# An antibody Fv against ribonuclease VapC

The binder covers a patch of the bacterial ribonuclease VapC made of a helix face, the loop that follows it, and a second stretch where a helix runs into a loop. Every structure and binding effect described here is predicted by computation, not measured.

Target sequence: MGLMLNTNVFIHSERSKSQIDFSPWEEYGDVYISAVTVSELLVGVHYADNESRRARRSAFVESILSKVPVLDFNTEVARVHAGLFASLSRQGMMIGAHDLIISATALVHNCAVLTENKNEFERVPGLETILFIKT

Starting Fv: VH: EVKLVESEGGLVQPGSSMKFSCTASGFSLSEFAMAWVRQVPGKGLEWVANINQDGSIKDYLDSLKSRFIISRDNAKNILYLQMSSLKSEDTATYYCARYHKQGTFKYWGQGTTLTVSS VL: DIVMTQSQKFMSTSVGDRVSVTCKASQNTLKWLAWYQQKPGQSPKALIYSANKRFSGVPDRFTGSGSGTDFTLTINNVQSEDLAYFCQQSYGDGDTFGGGTKLEIK

Predicted complex (target, then binder):
């Protein structure tokens, strides 16, 4: 089983200037990041208000990309995403658009999602969610 | 305490119309998607229709689309099922049900029986 | 529509036995499957959600397993009651139920 990291885990690590310690979650196997999470992190690079902050955020994102495999939104993920969208919408349990993409990606790749906020991800049947508690 | 109470059932002739209501208490209906599920005597359960929180999304069993209408009045906390052109195969116990997270029906009404017979 | 098939309408068993009730979907439902128990004259009672998770208050003698198209409800320590068990899928557009399996206690 893999472990997929949500954006807020990385934001916490960047602000504290500490590397993420995955030892507590080693039982979940390899660590992954969704392509949509990469997009969210890179938005933060573009929104930096000075060149020094932009350079620091860019270096952080590139460090992550050098260590963590990225899982793409491909046709297999899209088929699962469409099913989730239809079902959650019909059941009145819709979640945020990016979280739904992350959920579909995690399901296809048999990953749990590590996040600071389990509430929306818990709406997705078959998706294991793990609460990240900052230290 | 979550409760769902269906209106009284009845015996009607083929071709008739009937409307069931389901009164919700212990929660705000506006926060939840709802469904009607029916059970033919001696047979399994059959999903009839569902409706999202504001009624913008409604789905029906394909064979029932032309005759059944699901609706809700969130101000009154009431879910409805309007049934027209009733047939003998519509004879069933009808349940009002609330969607629980992860696609299940944790809360059900007691059921109300419709009999369509001449 | 996704058709849910419970191929055994009746299963003979004895009090204290372990039985497995099966449910097969015509298409992949991931883990979007629930199990219900129903007593005659009563509304269904939810036992399992997300294929393998018990609702609060459901005894641990009920265990759900499977994903995709093949699902199993395992009942340990069968009780002396005449009960029916139904599966339900909720993936995609619309919910469908299996035809049910009734345990016959010898």
């Amino acid at each position: 089983m893999g472990l997929m990291l949500n954006t807020n885990v990385f934001i916490h690590s960047e602000r504290s200037k500490s590397q993420i310690d995955f030892s507590p979650w080693e039982e979940y196997g390899d660590v992954y990041i969704s392509a949509v999470t990469v997009s969210e992190l890179l938005v933060g690079v573009h929104y930096a208000d000075n060149e020094s902050r932009r350079a620091r955020r860019s270096a952080f994102v590139e460090s992550i990309l050098s260590k963590v495999p990225v899982l793409d939104f491909n046709t297999e993920v899209a088929r699962v995403h469409a099913g989730l969208f239809a079902s959650l919408s019909r059941q009145g349990m819709m979640i945020g658009a990016h979280d739904l993409i992350i959920s579909a990606t995690a399901l296809v790749h048999n990953c749990a999602v590590l996040t600071e906020n389990k509430n929306e991800f818990e709406r997705v049947p078959g998706l294991e969610t793990i609460l990240f508690i900052k230290t | 305490e979550v409760k769902l109470v269906e209106s009284e059932g009845g015996l009607v002739q083929p071709g008739s119309s009937m409307k069931f209501s389901c009164t919700a208490s212990g929660f705000s209906l506006s926060e939840f998607a709802m469904a009607w599920v029916r059970q033919v005597p001696g047979k399994g359960l059959e999903w009839v229709a569902n409706i999202n929180q504001d009624g913008s999304i409604k789905d029906y069993l394909d064979s029932l689309k032309s005759r059944f209408i699901i609706s809700r009045d969130n101000a009154k906390n009431i879910l409805y099922l309007q049934m027209s052109s009733l047939k003998s195969e519509d004879t069933a116990t009808y349940y009002c049900a609330r969607y629980h997270k992860q696609g299940t029906f944790k809360y059900w009404g007691q059921g109300t029986t419709l009999t369509v017979s001449s | 529509d996704i058709v849910m098939t419970q191929s055994q309408k009746f299963m003979s068993t004895s009090v204290g036995d372990r039985v497995s009730v099966t449910c097969k979907a015509s298409q992949n439902t991931l883990k979007w499957l629930a199990w219900y128990q129903q007593k005659p004259g009563q509304s269904p009672k939810a036992l399992i959600y997300s294929a393998n998770k018990r609702f609060s208050g459901v005894p641990d003698r009920f265990t759900g397993s499977g994903s995709g198209t093949d699902f199993t409800l395992t009942i340990n320590n069968v009780q002396s009651e005449d009960l029916a068990y139904f599966c339900q899928q909720s993936y995609g557009d619309g919910d469908t139920f299996g035809g049910g399996t009734k345990l016959e206690i010898k």

On the target, the helix face includes G83, L84, S87, R90 and Q91. The following loop holds G92 and M93, and the second stretch runs from E122 to G126. Binder residues are marked HC (heavy chain) or LC (light chain) and numbered sequentially along each chain, not by an antibody scheme. Each mutant is compared with its parent, the best design so far.

## The heavy chain loops and the tip of CDR-L3

Is the mutant with HC A33G/N50S and LC G94H a predicted improvement over the starting design? No, it is on par, so the parent stays.

Both HC side chains shrink. HC A33 rests on target Q91 and HC N50 hydrogen-bonds to the backbone of target R90, whereas their replacements only graze the target. In exchange, LC H94 makes a backbone hydrogen bond to R90, HC I57 settles against that arginine, and LC G92 adds a backbone-to-backbone bond with target S87. Losses and gains may simply cancel.

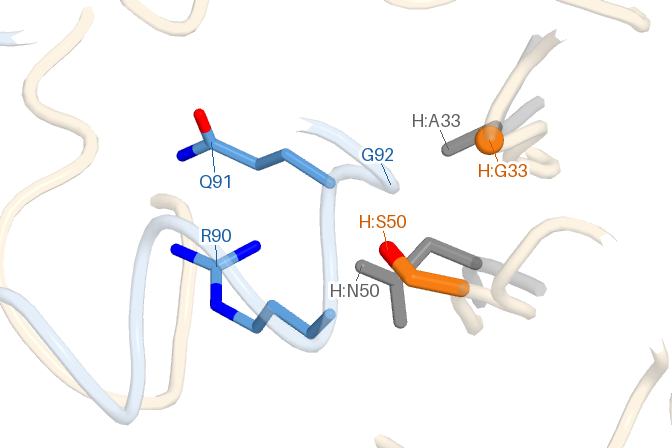
HC A33G/N50S beside target R90, Q91 and G92, with old side chains in gray, new ones in orange and target residues in blue. Only one of the repeated predictions is pictured each time, with dashes for its possible hydrogen bonds; the text counts only contacts that most of the models share.

If HC D59W is adopted, is it worth keeping? Yes, predicted binding improves, and this mutant becomes the parent.

HC D59, in CDR-H2, lies against target R90 without forming a salt bridge. Tryptophan keeps that contact and extends it to target S89, while HC K101 picks up target M93. A broad aromatic ring suits the long chain and flat charged end of an arginine, which may explain why giving up a negative charge pays here.

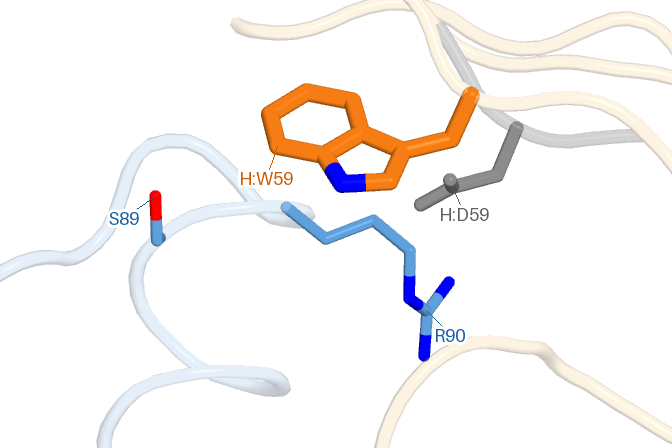
HC D59W next to target S89 and R90.

Is the mutant with HC Q102H and LC G92A predicted to bind more strongly? Yes, much more strongly, and both mutations carry forward.

The contacts do little to explain so large a gain. Like the glutamine, HC H102 hydrogen-bonds to the backbone of target E122 and lies against R123 and P125. LC A92 keeps the backbone bonds to target S87 and R90. Elsewhere, LC K31 replaces LC S50 against target P125, and HC K101 leaves M93. This mutant alone cannot divide the credit between its mutations.

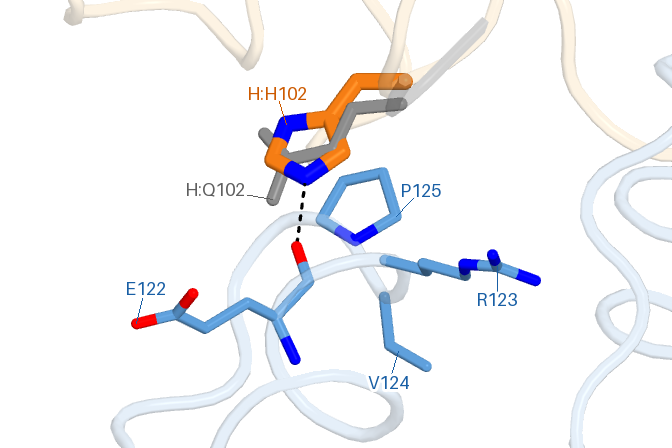
HC Q102H with target E122, R123, V124 and P125.

## The light chain on the helix face

Following LC L30Y/S90P/D95L, how does the binder compare with the parent? It is predicted to bind far worse, and the mutations are dropped.

LC Y30 gains packing on target V80, but the polar network around target R90 thins. Leucine cannot make the salt bridge of LC D95, and HC Y99 loses its hydrogen bond to the same arginine. LC P90 bonds through its backbone to target S87, where the serine reached R90 and Q91. The lost charge pair and a loop stiffened by proline are both plausible causes.

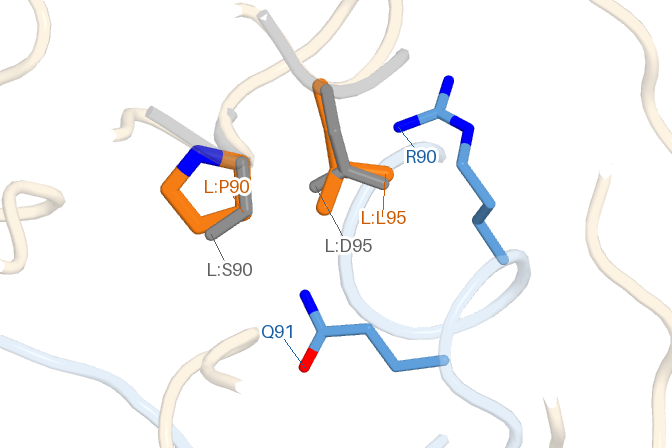
LC S90P/D95L near target R90 and Q91.

Does LC Y91E improve on the parent in the predictions? No, it is a large step backward.

The LC Y91 ring lies on target G83, where the lack of a side chain leaves a flat spot on the helix. Glutamate gives up that packing and makes a backbone hydrogen bond to target R90. Nearby, LC S90 trades its backbone bonds to target R90 and Q91 for side-chain ones, LC A92 meets target A86, and HC W59 leaves S89. The new contacts do not compensate, which suggests that this spot prefers a largely nonpolar ring to a charge.

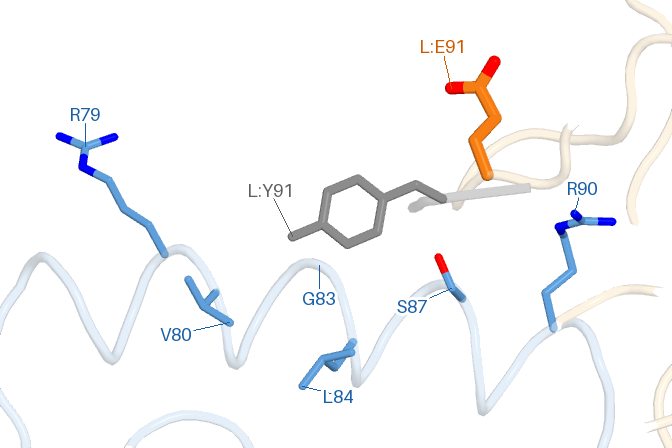
LC Y91E facing target R79, V80, G83, L84, S87 and R90.

Would LC T29V/W32F/A92G be worth keeping? Yes, modelled binding improves, making this the new parent.

LC F32 still covers target L84, S87 and P125, though it no longer reaches L88. LC position 29 has no lasting target contact before or after. LC position 92 returns to glycine with its backbone bonds intact, and HC K101 regains target M93. The smaller ring may sit more comfortably on this mostly nonpolar patch, but the contacts single out no cause.

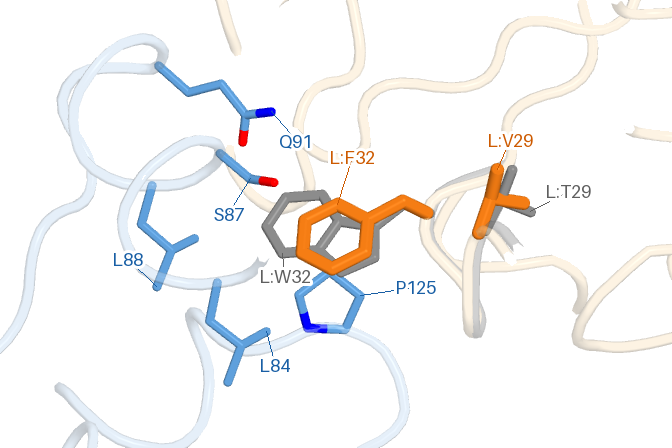
LC W32F/T29V with target L84, S87, L88, Q91 and P125.

## Around target R90 and Q91

Is HC G103K predicted to strengthen binding? No, it appears far weaker, and the parent stands.

HC G103, in CDR-H3, hydrogen-bonds to target Q91 through its backbone. With lysine there, the Fv cannot be placed on the target with confidence, so there are no new contacts to interpret. Glycine probably permits a close approach or a backbone shape that a long, charged side chain prevents.

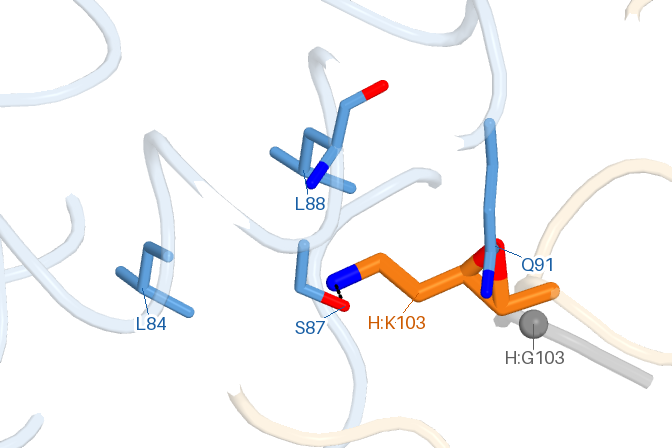
HC G103K near target L84, S87, L88 and Q91.

How does the mutant with HC N50F and LC D93L/D95N compare with the parent? Its predicted binding is far worse, and it is set aside.

In the parent, HC N50 hydrogen-bonds to both the backbone and side chain of target R90, LC D95 forms the salt bridge, and LC D93 brushes target A86 and R90. The mutant yields no reliable model of the complex. Phenylalanine is bulky and cannot make the asparagine's bonds, and two negative charges vanish beside the arginine. Any of these changes could contribute.

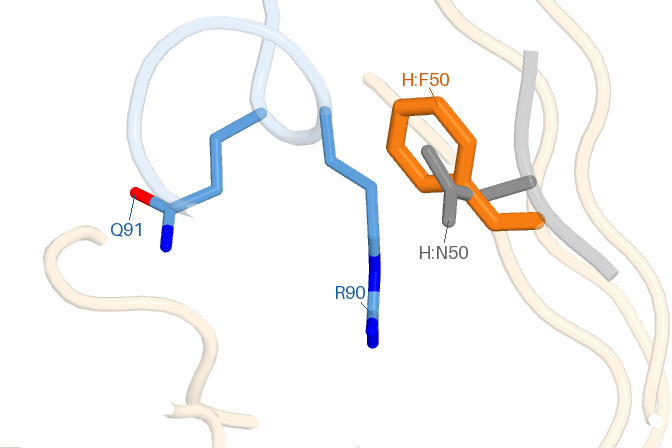
HC N50F beside target R90 and Q91.

Is HC Y99E/H100R an expected improvement over the parent? No, it is a big setback.

HC E99 still touches target Q91 but lacks the tyrosine's hydrogen bond to R90, and no salt bridge replaces it. HC R100 finds no stable partner, where the histidine grazed target M93. HC N50 loses its bond to the R90 backbone and HC K101 leaves M93, although LC S90 and G92 add backbone bonds to target S87. Placing an acid near an arginine evidently does not guarantee a charge pair.

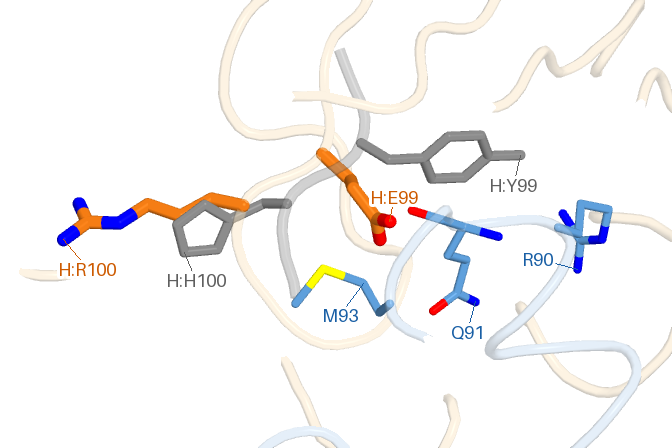
HC Y99E/H100R with target R90, Q91 and M93.

## CDR-L3 and its neighbours

If HC W59D and LC Y91H/D93W are adopted, are they worth keeping? No, predicted binding declines sharply.

LC W93 packs against target A86 and R90, HC I57 reaches target S89, and LC S90 adds a backbone bond to S87. However, HC D59 and LC H91 make only glancing contact where the larger rings covered target R90 and G83. HC N50 also loses its bond to the R90 side chain, and HC K101 leaves M93. Undoing the helpful HC tryptophan probably accounts for part of the decline.

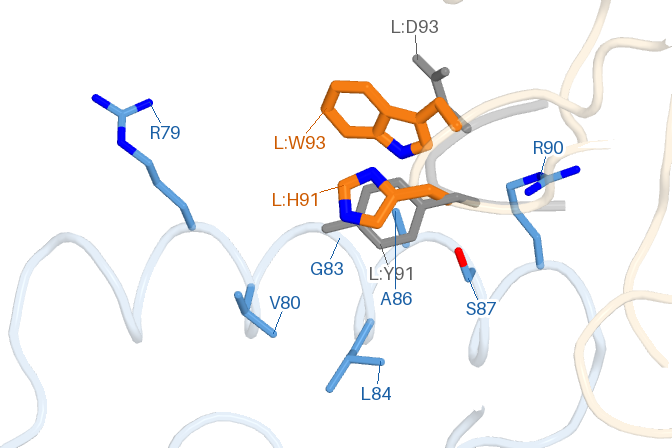
LC Y91H/D93W along target R79, V80, G83, L84, A86, S87 and R90.

Is LC K31A/Y91F predicted to bind more strongly? No, it appears comparable, and the parent is retained.

LC F91 covers target G83 as tyrosine does. LC A31 keeps target P125 but loses G126, while LC F32 gains target L88. Neither the tyrosine hydroxyl nor the lysine charge seems essential, unless the two mutations offset each other.

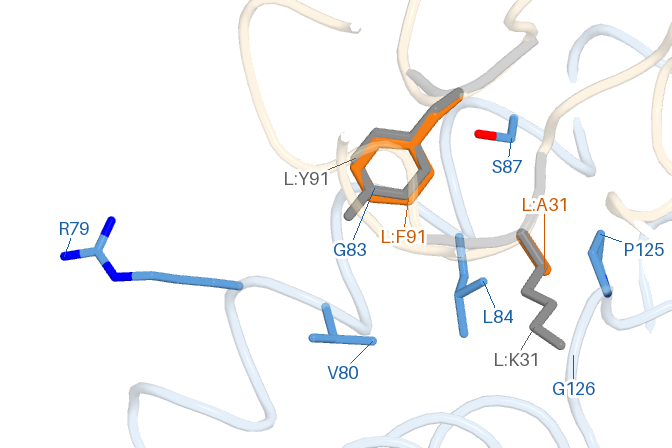
LC Y91F/K31A with target R79, V80, G83, L84, S87, P125 and G126.

Following HC K101N and LC S90N/Y91H, how does the binder fare against the parent? It is computed to bind far worse and is not carried forward.

The parent uses HC K101 to touch target M93, the LC S90 backbone to bond with R90 and Q91, and LC Y91 to cover G83. No dependable bound arrangement emerges for the mutant. Histidine at LC position 91 again appears in a poor design, consistent with a preference for a larger, less polar ring, but it is never tested alone.

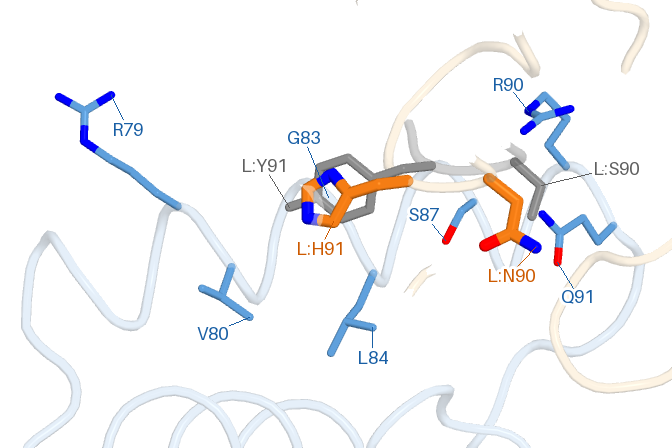
LC Y91H/S90N near target R79, V80, G83, L84, S87, R90 and Q91.

## The heavy chain at target G92 and E122

Is HC A33L a predicted improvement over the parent? No, it is a large step down.

Alanine touches only target Q91, while leucine spreads across R90, Q91 and G92, and LC S90 gains a backbone bond to target S87. Yet HC N50 loses its bond to the R90 side chain, and HC Q53 loses both its hydrogen bond and its packing at target G92. The larger side chain probably crowds its polar neighbours out of place. Glycine's tolerance here in the first mutant also fits a site with little room.

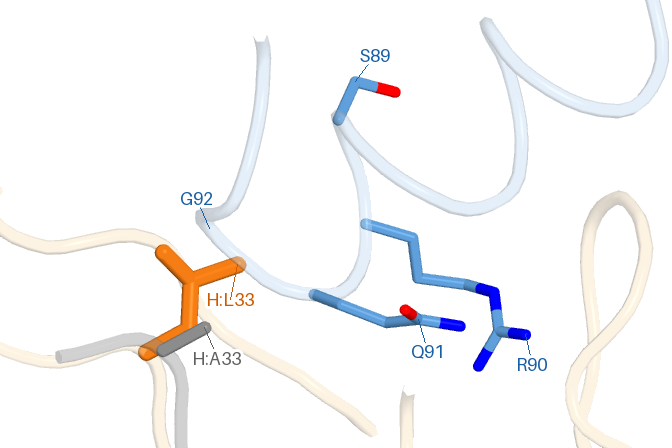
HC A33L against target S89, R90, Q91 and G92.

Would HC H102Q be worth adopting? No, predicted binding declines, so histidine stays.

Glutamine makes the same contacts with target E122, R123 and P125. The one contact lost is elsewhere, a backbone bond from LC G94 to target R90. This single reversal supports a real contribution from histidine to the earlier gain. Its rigid ring may fit better against the target's proline, though the contacts do not show why.

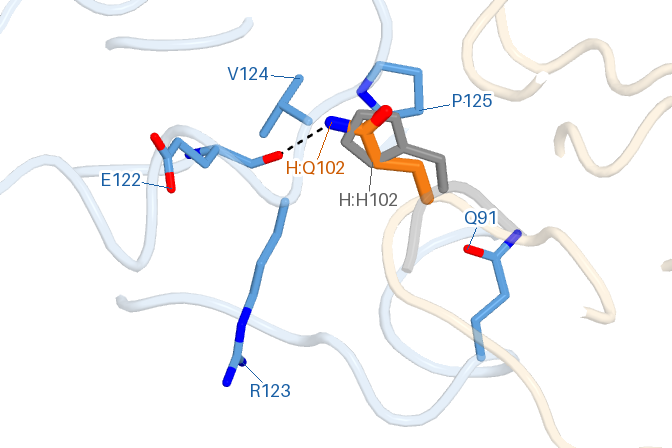
HC H102Q with target Q91, E122, R123, V124 and P125.

## The whole interface

The best design carries HC D59W/Q102H and LC T29V/W32F. It is predicted to bind far better than the start, and its interface is modelled with confidence.

Final Fv: VH: EVKLVESEGGLVQPGSSMKFSCTASGFSLSEFAMAWVRQVPGKGLEWVANINQDGSIKWYLDSLKSRFIISRDNAKNILYLQMSSLKSEDTATYYCARYHKHGTFKYWGQGTTLTVSS VL: DIVMTQSQKFMSTSVGDRVSVTCKASQNVLKFLAWYQQKPGQSPKALIYSANKRFSGVPDRFTGSGSGTDFTLTINNVQSEDLAYFCQQSYGDGDTFGGGTKLEIK

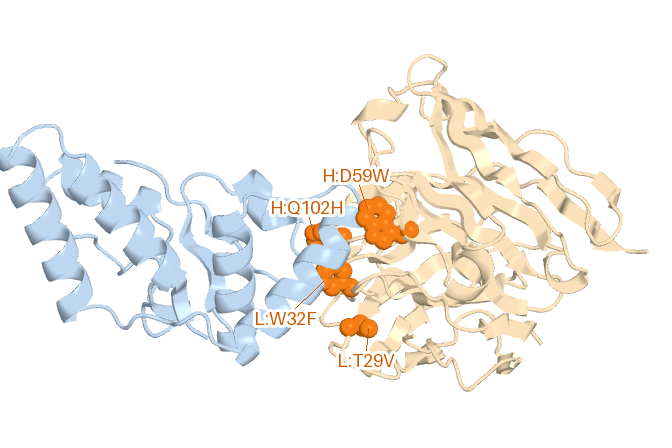
The final complex, with the target in pale blue, the binder in pale orange and side chains that differ from the start as orange spheres.

## What VapC wants from a binder

The predictions favor a binder that surrounds target R90 and Q91. HC W59 supplies an aromatic surface, HC N50 and Y99 supply hydrogen bonds, LC D95 supplies the negative charge, and the backbones of LC S90, G92 and G94 complete the network. Support for N50, Y99 and D95 comes from their contacts and from combined mutations, and serine is tolerated at HC position 50 in one combination.

On either side, the predictions favor rings: tyrosine or phenylalanine at LC position 91 over target G83, phenylalanine at LC position 32 over L84 and P125 (adopted alongside other mutations), and histidine at HC position 102 against R123 and P125.

Close to target Q91, they favor small residues, as at HC A33 and G103. Avoid bulk at those positions, an acid over target G83, and extra packing that comes at the cost of the polar bonds to R90.